# Reading an interface one mutant at a time: a nanobody against a DUF3791 domain-containing protein

Target, a DUF3791 domain-containing protein from Bacteria: MNLKETRNMEYSKCVNLLAKLIDLDDNTKEKIFKCFQCMGIKNFFINLESVDLPLETCEKLKSIKSVIEVFDEEGGQA

Starting binder, a nanobody, numbered sequentially along the chain: DVQLVESGGGVVQPGGSLRLSCVASGYDFDFFDMGWYRQAPGKEREKVAHITIFDRADYADSAKGRFTISRDESKNTVYLQMNSLRPEDTAAYYCRAESILSGAVYWGQGTLVTVSS

A model of the two together, with the target as the first chain:
């Protein structure tokens, strides 16, 4: 498995974990996954106001900032 | 309440293999980093292996190439496959869970591994 495939698997797991914390529907999960592919996890959270997501979803994502430290773009222990 | 129960320890000859299991309950396994530690008589407890929620494994130098940590989310279980065992691997082996949300740490009661001829 190459680095790109590994990174996409980690992004998918991150999205699924977020969905457990804030109850995301499938459409929103796919949007977040594509954002991760485009800008990485860290930049996604930094630029959350610019991402096309429902306001309630953005507010919930901001409230779980401790998870951000685990979801490092290169993967790894927080 | 978080509970960790280890099993799979025993007596084995040098060069042998054992597979340790740690079954977790009372929490969502997906939010815990897991590890195996060991303590030989008269020594301090030391890390053997660690695995993150992203399945990234890390090993002590003494375990590299011989031990493999893995996890099965469907069974809430973490494993330690121990190959090419040596007398110096004789110890009590402890499962450790650390919450990525709170940082809380939990320990199992341990399982004994004895490597002798």
């Amino acid at each position: 498995m190459n680095l790109k495939e590994t990174r996409n698997m980690e992004y998918s797991k991150c999205v699924n974990l977020l969905a457990k914390l804030i109850d995301l529907d499938d459409n929103t999960k796919e949007k977040i996954f594509k954002c991760f592919q485009c800008m990485g996890i860290k930049n996604f959270f930094i630029n959350l106001e610019s991402v096309d997501l429902p306001l309630e979803t953005c507010e919930k994502l901001k409230s779980i900032k401790s998870v951000i430290e685990v979801f490092d773009e290169e993967g790894g222990q927080a | 309440d978080v509970q960790l129960v280890e099993s799979g320890g025993g007596v084995v000859q040098p060069g042998g293999s054992l597979r340790l299991s740690c079954v977790a309950s009372g929490y969502d396994f997906d939010f815990f980093d897991m590890g195996w530690y060991r303590q030989a008589p008269g020594k301090e407890r030391e890390k053997v292996a660690h695995i993150t929620i992203f399945d990234r494994a890390d090993y002590a130098d003494s375990a590299k190439g011989r031990f493999t940590i893995s996890r099965d989310e469907s069974k809430n279980t973490v494993y330690l496959q121990m190959n090419s065992l040596r007398p110096e691997d004789t110890a009590a082996y402890y499962c450790r869970a650390e919450s990525i949300l709170s940082g809380a740490v939990y320990w199992g009661q341990g399982t004994l591994v004895t490597v002798s001829s």

The structures and binding effects described here were all computed; none was measured.

## 1. T52R + R56G

Both substitutions fell in CDR2 of the binder. Thr52 had no steady contact with the target. Arg56 was busier: its side chain formed a salt bridge with target Glu10 and a hydrogen bond to the backbone of target Glu74. The mutant therefore placed a new positive charge at 52 and removed one at 56.

T52R + R56G in the binder: predicted to be a poorer binder than the best design so far, which stayed the starting design. Neither new residue could be placed reliably in the model. Glycine has no side chain with which to replace arginine's two interactions, and that loss may have contributed. Because the edits came together, the share of each is unknown.

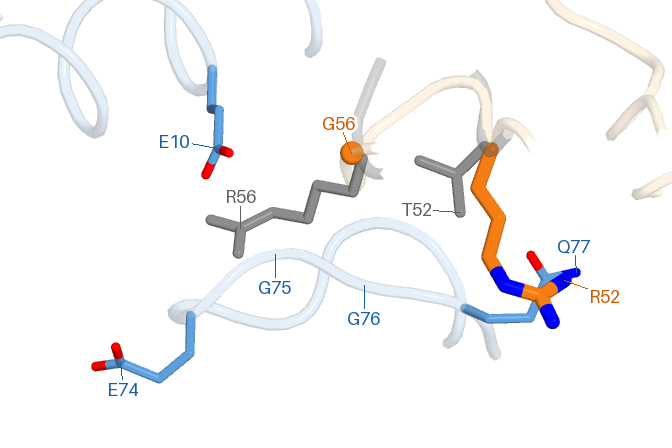
Close-up of T52R and R56G laid onto the earlier design's pose, with the old side chains in gray, the new ones in orange and target residues Glu10, Glu74, Gly75, Gly76 and Gln77 in blue. These views use one predicted model apiece and draw its polar contacts as dashes; the text goes by what most predictions agree on, which may be fewer bonds.

## 2. F31I

Phe31, in CDR1 of the binder, lay against target Leu17, Lys20 and Leu21. Its ring covered two greasy side chains and the carbon chain of a lysine. Isoleucine is also hydrophobic, but it is smaller and has no ring.

The F31I substitution was predicted to reduce affinity for the target, so the starting design was kept. The model did not settle on a trustworthy position for Ile31. A likely reason is that a branched aliphatic side chain could not replace the broad, flat surface of the phenylalanine ring.

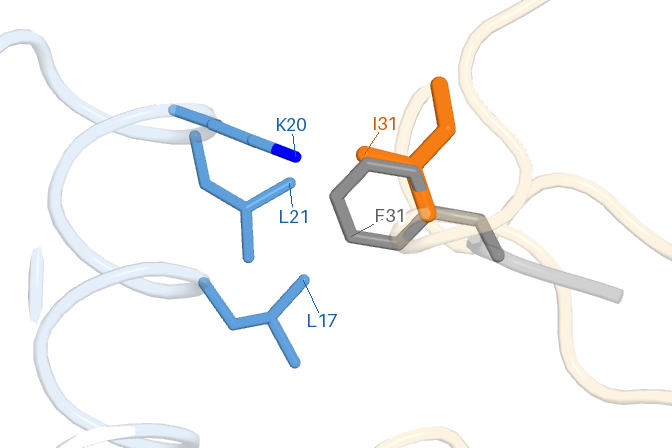
Close-up of F31I with target residues Leu17, Lys20 and Leu21.

## 3. D55G

Asp55 sat in CDR2 of the binder and made no steady contact with the target. D55G removed its negative charge and its whole side chain, and glycine also tends to make a loop more flexible.

The D55G mutant was predicted to bind the target about as well as the best design so far. It was not carried forward, and the starting design remained the reference. Gly55 made no steady contact either. The simplest inference is that a side chain not engaged with the target had little binding to lose.

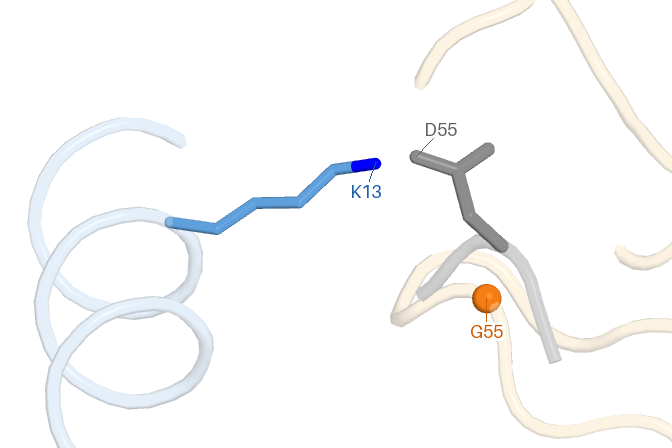
Close-up of D55G with target residue Lys13.

## 4. F31E

This mutant returned to Phe31 of the binder, still packed against target Leu17, Lys20 and Leu21. Glutamate brought a negative charge close to the positive Lys20, but it gave up the aromatic ring beside the two leucines.

F31E in the binder: likely a poorer binder than the best design so far, according to the prediction. The starting design was kept again. No dependable contacts could be assigned to Glu31. The possible attraction to Lys20 apparently did not make up for losing the ring, an inference that also fits F31I, where the replacement was greasy but not aromatic.

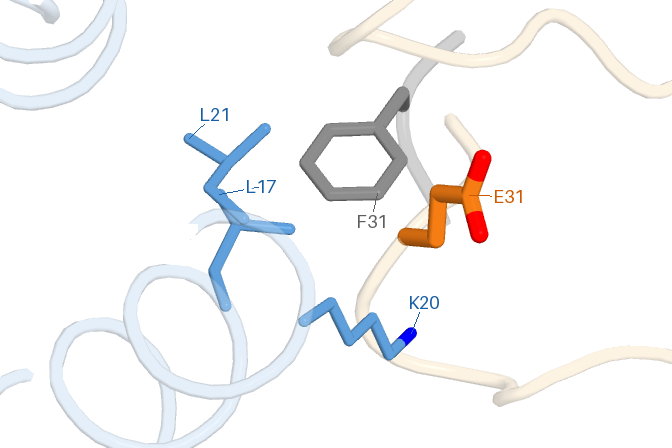
Close-up of F31E with target residues Leu17, Lys20 and Leu21.

## 5. D30E + F32L

Both positions are in CDR1 of the binder. Asp30 packed against target Leu17 and formed a salt bridge with target Lys20. Its neighbour Phe32 had no steady contact with the target. D30E kept the negative charge on a longer side chain, while F32L exchanged an aromatic residue for a smaller aliphatic one.

The D30E + F32L double substitution was predicted to enhance affinity for the target by a large margin, and this mutant became the best design so far. Glu30 kept both of the contacts Asp30 had made, and Leu32, like Phe32, touched nothing steadily. Elsewhere, binder Thr52 now packed against target Glu74, and binder Arg71 no longer sat near the like-charged target Lys13. Easing that repulsion may have helped, but the contacts do not fully explain so large a gain, nor do they show which substitution produced it.

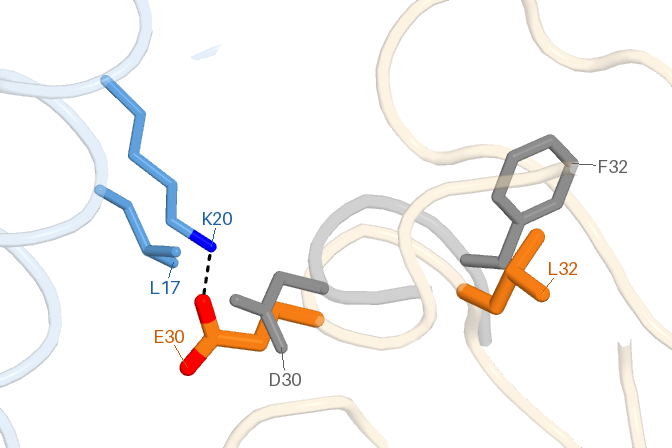
Close-up of D30E and F32L with target residues Leu17 and Lys20.

## 6. D33S + F54Y

In the new best design, binder Asp33 (CDR1) lay near target Glu74, placing two negative charges close together. Phe54 (CDR2) was thoroughly engaged, packing against target Glu10, Lys13, Cys14, Phe71, Glu74 and Gly75. D33S removed the charge at 33; F54Y kept the ring at 54 but added a polar hydroxyl.

The D33S + F54Y mutant was predicted to bind the target far less avidly than the best design so far, and the D30E + F32L design was kept. Neither Ser33 nor Tyr54 had a position that could be read with confidence. The added hydroxyl may have suited the packed surroundings of residue 54 poorly, but the paired edits leave the cause open.

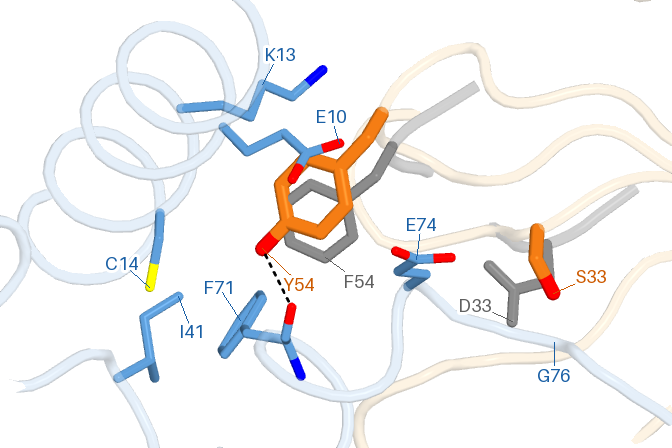
Close-up of D33S and F54Y with target residues Glu10, Lys13, Cys14, Ile41, Phe71, Glu74 and Gly76.

## 7. I53M

Ile53, in CDR2 of the binder, did two jobs. Its backbone made a hydrogen bond to target Lys13, and its side chain packed against target Phe71. Methionine is similarly hydrophobic but longer, unbranched and more flexible.

I53M in the binder: predicted to be a much poorer binder than the best design so far, which did not change. The modelled position of Met53 was too uncertain to interpret. The likely lesson is one of shape, since a flexible chain does not fill space as a compact, branched isoleucine does.

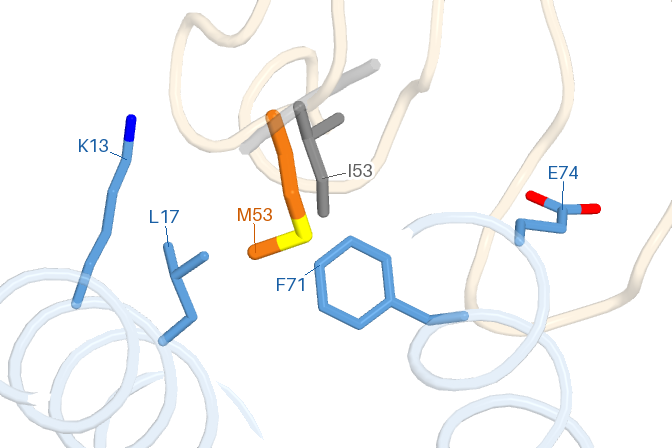
Close-up of I53M with target residues Lys13, Leu17, Phe71 and Glu74.

## 8. I100L

Ile100, in CDR3 of the binder, packed against target Val70 and Phe71. Leucine has the same number of atoms and much the same greasiness; only the branch point of the side chain moves.

The I100L substitution was predicted to reduce affinity for the target strongly, and the best design so far was retained. Leu100 had no well-defined placement. As size and polarity barely changed, the difference in side-chain shape is the most plausible reason.

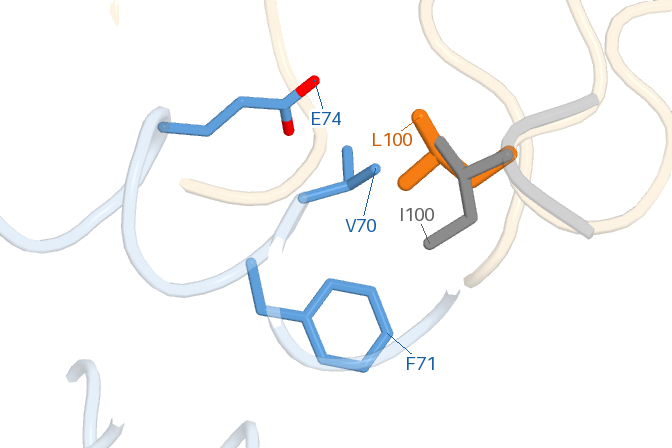
Close-up of I100L with target residues Val70, Phe71 and Glu74.

## 9. D33R

Here binder Asp33, the residue near the like-charged target Glu74, was changed by itself. Arginine reversed the charge and was considerably larger.

The D33R mutant was predicted to bind the target less avidly than the best design so far, which stayed in place. Yet Arg33 did what simple charge matching suggests: it packed against Glu74 and formed a salt bridge with it. Binder Arg71 also came back near the like-charged target Lys13, which may have offset part of the benefit. Beyond that, the contacts do not explain the result.

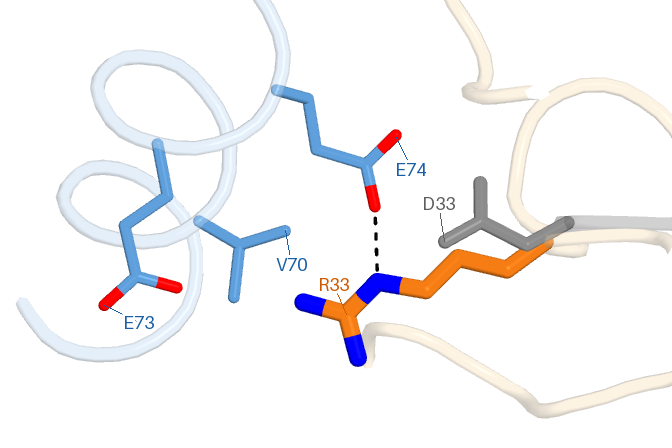
Close-up of D33R with target residues Val70, Glu73 and Glu74.

## 10. E30W + F54Y

Glu30 of the binder packed against target Leu17 and formed a salt bridge with target Lys20. Phe54 packed against target Glu10, Lys13, Cys14, Phe71, Glu74 and Gly75. E30W replaced an acid with a large, neutral aromatic residue, and F54Y again added a hydroxyl to the ring.

E30W + F54Y in the binder: likely a far poorer binder than the best design so far, by prediction, so that design was kept. The model left both new side chains without a firm position. Tryptophan cannot form a salt bridge with Lys20, which may be part of the reason, but the effects of the two edits cannot be separated.

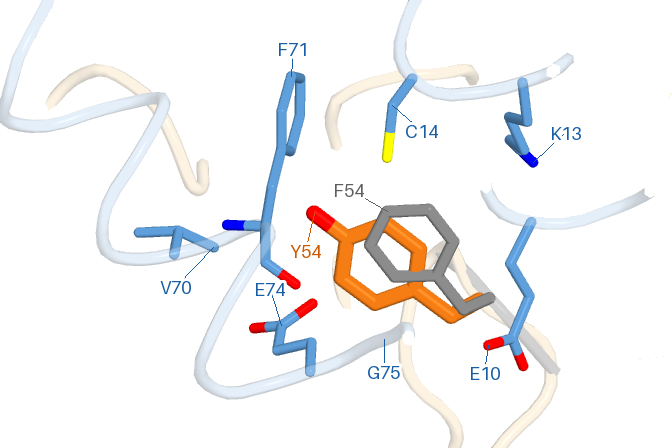
Close-up of F54Y laid onto the earlier design's pose, with target residues Glu10, Lys13, Cys14, Val70, Phe71, Glu74 and Gly75.

## 11. I53L

Position 53 of the binder was tested again. Ile53 still made its backbone hydrogen bond to target Lys13 and packed against target Phe71. Leucine matched it in size and greasiness but branched at a different point.

The I53L substitution was predicted to reduce affinity for the target by a large amount, leaving the best design so far unchanged. Leu53 kept the backbone hydrogen bond but lost the packing against Phe71. Elsewhere, binder Leu101 no longer packed against target Val67, and binder Arg71 again approached target Lys13. As with methionine, side-chain shape is the likely issue, since the backbone bond alone did not preserve the predicted binding.

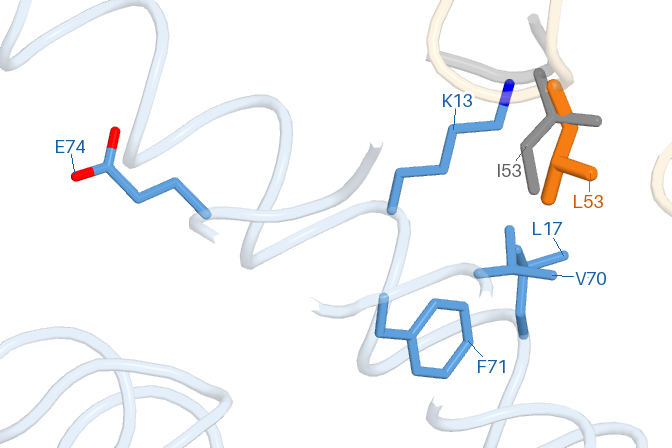
Close-up of I53L with target residues Lys13, Leu17, Val70, Phe71 and Glu74.

## 12. E30S + R56G

Two charged residues of the binder were changed together. Glu30 packed against target Leu17 and paired with target Lys20, while Arg56 formed a salt bridge with target Glu10. Serine is small, polar and uncharged; glycine has no side chain.

The E30S + R56G mutant was predicted to bind the target far less avidly than the best design so far, which was kept. Ser30 made a hydrogen bond to Lys20 but no longer packed against Leu17, and Gly56 had no steady contact. Binder Arg71 again sat near target Lys13. Losing two salt bridges at once is a reasonable explanation, though how much each one mattered is unknown.

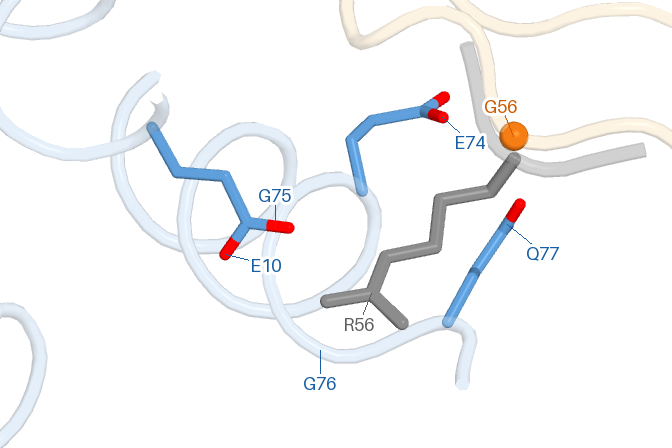
Close-up of R56G with target residues Glu10, Glu74, Gly75, Gly76 and Gln77.

## 13. D28T

Asp28, in CDR1 of the binder, formed a salt bridge with target Lys20, the same lysine that Glu30 engaged. Threonine is similar in size and still polar, but it carries no charge.

D28T in the binder: predicted to be a far poorer binder than the best design so far, which was carried on unchanged. Thr28 could not be located with any certainty. With size nearly constant, the missing negative charge opposite Lys20 is the likeliest reason.

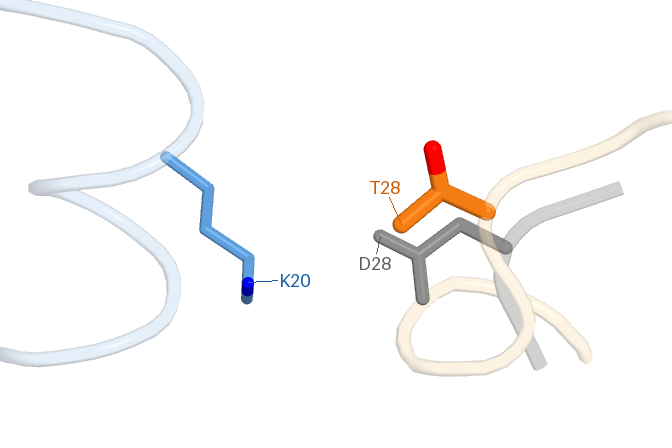
Close-up of D28T with target residue Lys20.

## 14. D33E + L101F

Binder Asp33 lay near target Glu74, and binder Leu101, in CDR3, packed against target Leu21 and Val67. D33E kept the negative charge but lengthened the side chain. L101F replaced an aliphatic side chain with a bulkier aromatic one.

The D33E + L101F double substitution was predicted to reduce affinity for the target greatly, and the best design so far remained. Neither replacement settled into a pose worth interpreting. Both side chains grew, so crowding is possible, but this mutant cannot show at which position.

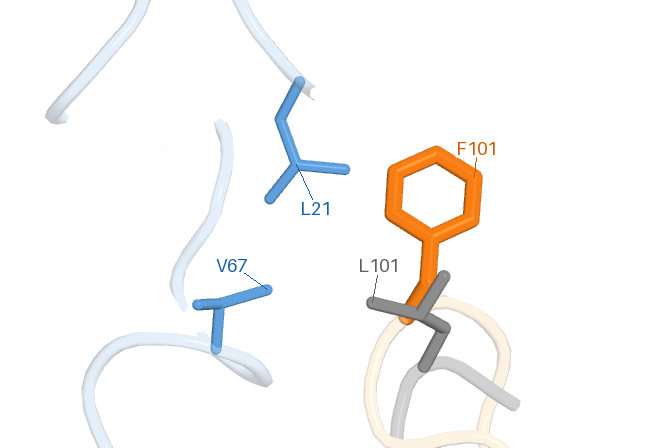
Close-up of L101F with target residues Leu21 and Val67.

## 15. L101V

Leu101 of the binder, packed against target Leu21 and Val67, was now changed alone. Valine is still hydrophobic but one carbon shorter.

The L101V mutant was predicted to bind the target more avidly than the best design so far. It became the new best, now carrying D30E, F32L and L101V. Val101 still packed against both Leu21 and Val67, so the smaller side chain may simply have fitted better there. Binder Ile53 no longer packed against target Phe71, which shows that the predicted gain did not depend on that contact.

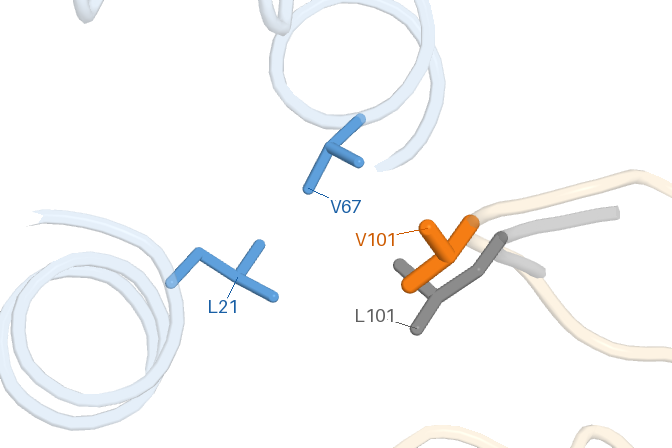
Close-up of L101V with target residues Leu21 and Val67.

## 16. D28M + F31Y

Both substitutions lay in CDR1 of the binder. Asp28 formed its salt bridge with target Lys20, and Phe31 packed against target Leu17, Lys20 and Leu21. D28M replaced the charge with a flexible, greasy chain; F31Y kept the ring and added a hydroxyl.

D28M + F31Y in the binder: likely a much poorer binder than the best design so far, on the computed evidence, and the L101V design was kept. The model could not fix either new side chain in place. Loss of the charge at 28 is a plausible contributor, in line with D28T, but the effect of the tyrosine cannot be isolated.

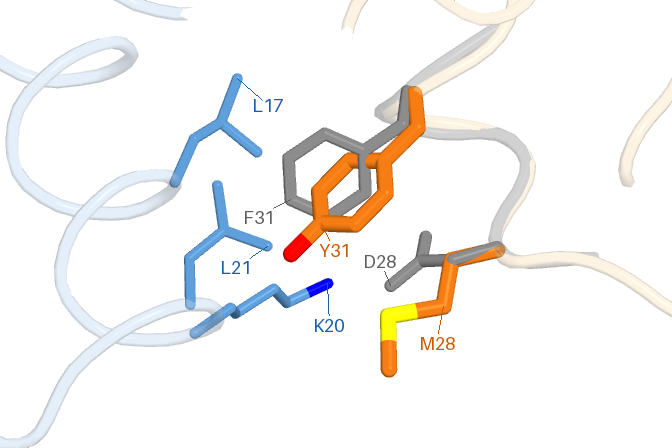
Close-up of D28M and F31Y laid onto the earlier design's pose, with target residues Leu17, Lys20 and Leu21.

## 17. D33N

Asp33 of the binder still sat close to target Glu74, with like charges facing each other. Asparagine is almost the same size and shape but neutral, so this mutant tested the charge with little else altered.

The D33N substitution was predicted to reduce affinity for the target by a wide margin, and the best design so far stayed as it was. Asn33 made no steady contact. Relieving a repulsion would ordinarily be expected to help, so the contacts do not explain this result. Asp33 may matter in some way that they do not reveal.

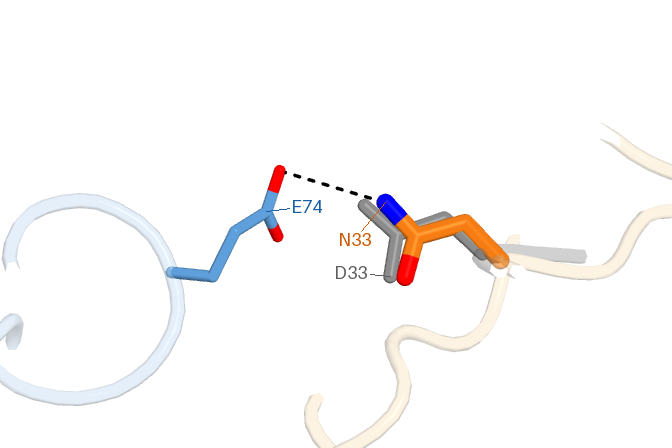
Close-up of D33N with target residue Glu74.

## 18. I53W

In the current best design, binder Ile53 kept its backbone hydrogen bond to target Lys13 but had no steady side-chain packing. Tryptophan offered a much larger aromatic surface.

The I53W mutant was predicted to bind the target far less avidly than the best design so far, which was retained. Trp53 packed against target Lys13, Cys14, Leu17 and Phe71, but the backbone hydrogen bond was gone and the whole binder shifted. Glu30 lost its contacts with target Leu17 and Lys20 and formed a hydrogen bond to target Asn16. Phe31 left target Leu21 and packed against Asn16, while Arg56 formed a salt bridge with target Glu73. Tryptophan was probably too bulky for the original arrangement, so its new contacts came at the expense of others.

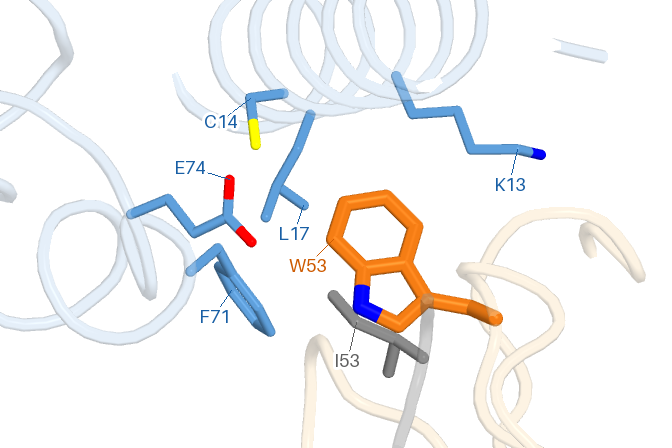
Close-up of I53W with target residues Lys13, Cys14, Leu17, Phe71 and Glu74.

## The final design

The overall best was the mutant carrying D30E, F32L and L101V. It was predicted to bind far better than the starting design, and its modelled interface was held with moderate confidence.

Final binder: DVQLVESGGGVVQPGGSLRLSCVASGYDFEFLDMGWYRQAPGKEREKVAHITIFDRADYADSAKGRFTISRDESKNTVYLQMNSLRPEDTAAYYCRAESIVSGAVYWGQGTLVTVSS

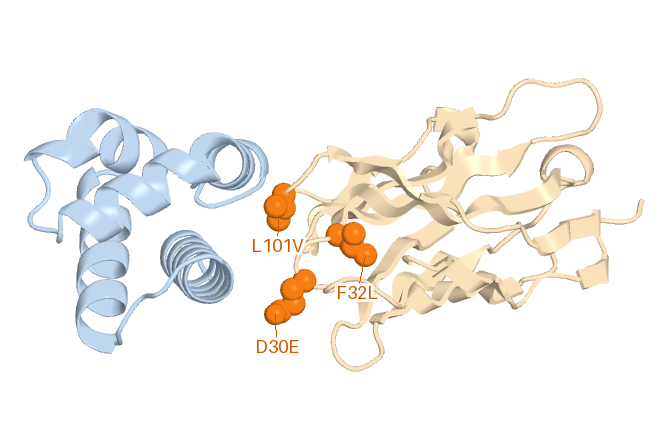
The whole final complex, with the target in pale blue, the binder in pale orange and the side chains that differ from the start shown as orange spheres.

## What this target wants from a binder

The predictions favor negative charge in CDR1 facing target Lys20. Asp28 should stay acidic: the neutral D28T was predicted to be far worse by itself. Glu30 fills a similar role, though its replacements were tested only alongside other edits, and the gain from D30E cannot be separated from F32L.

Between those acids, position 31 favors phenylalanine against target Leu17, Lys20 and Leu21. Neither a smaller aliphatic residue nor an acid was an adequate substitute in the predictions; tyrosine was never tested alone.

In CDR2 and CDR3, the predictions favor compact hydrophobic side chains of a particular shape. Isoleucine was preferred at 53 over methionine, leucine and tryptophan, and at 100 over leucine. Valine was preferred to leucine at 101, where phenylalanine was tried only in a pair. Phe54 has a broad packing role, and keeping it is prudent, but tyrosine there was always accompanied by another change.

Arg56 suits the acidic patch around target Glu10, although its removal was also tested only in pairs. Asp33 is best left alone: every replacement was predicted to be worse, including asparagine and arginine on their own, despite the nearby negative charge of target Glu74. Position 55 looks tolerant, since D55G was predicted to be neutral in the starting design.

The things to avoid are losing the charge at 28, losing the ring at 31, and assuming that a larger side chain or an extra contact is an improvement. D33R gained a salt bridge and I53W gained packing, yet both were predicted to bind less well.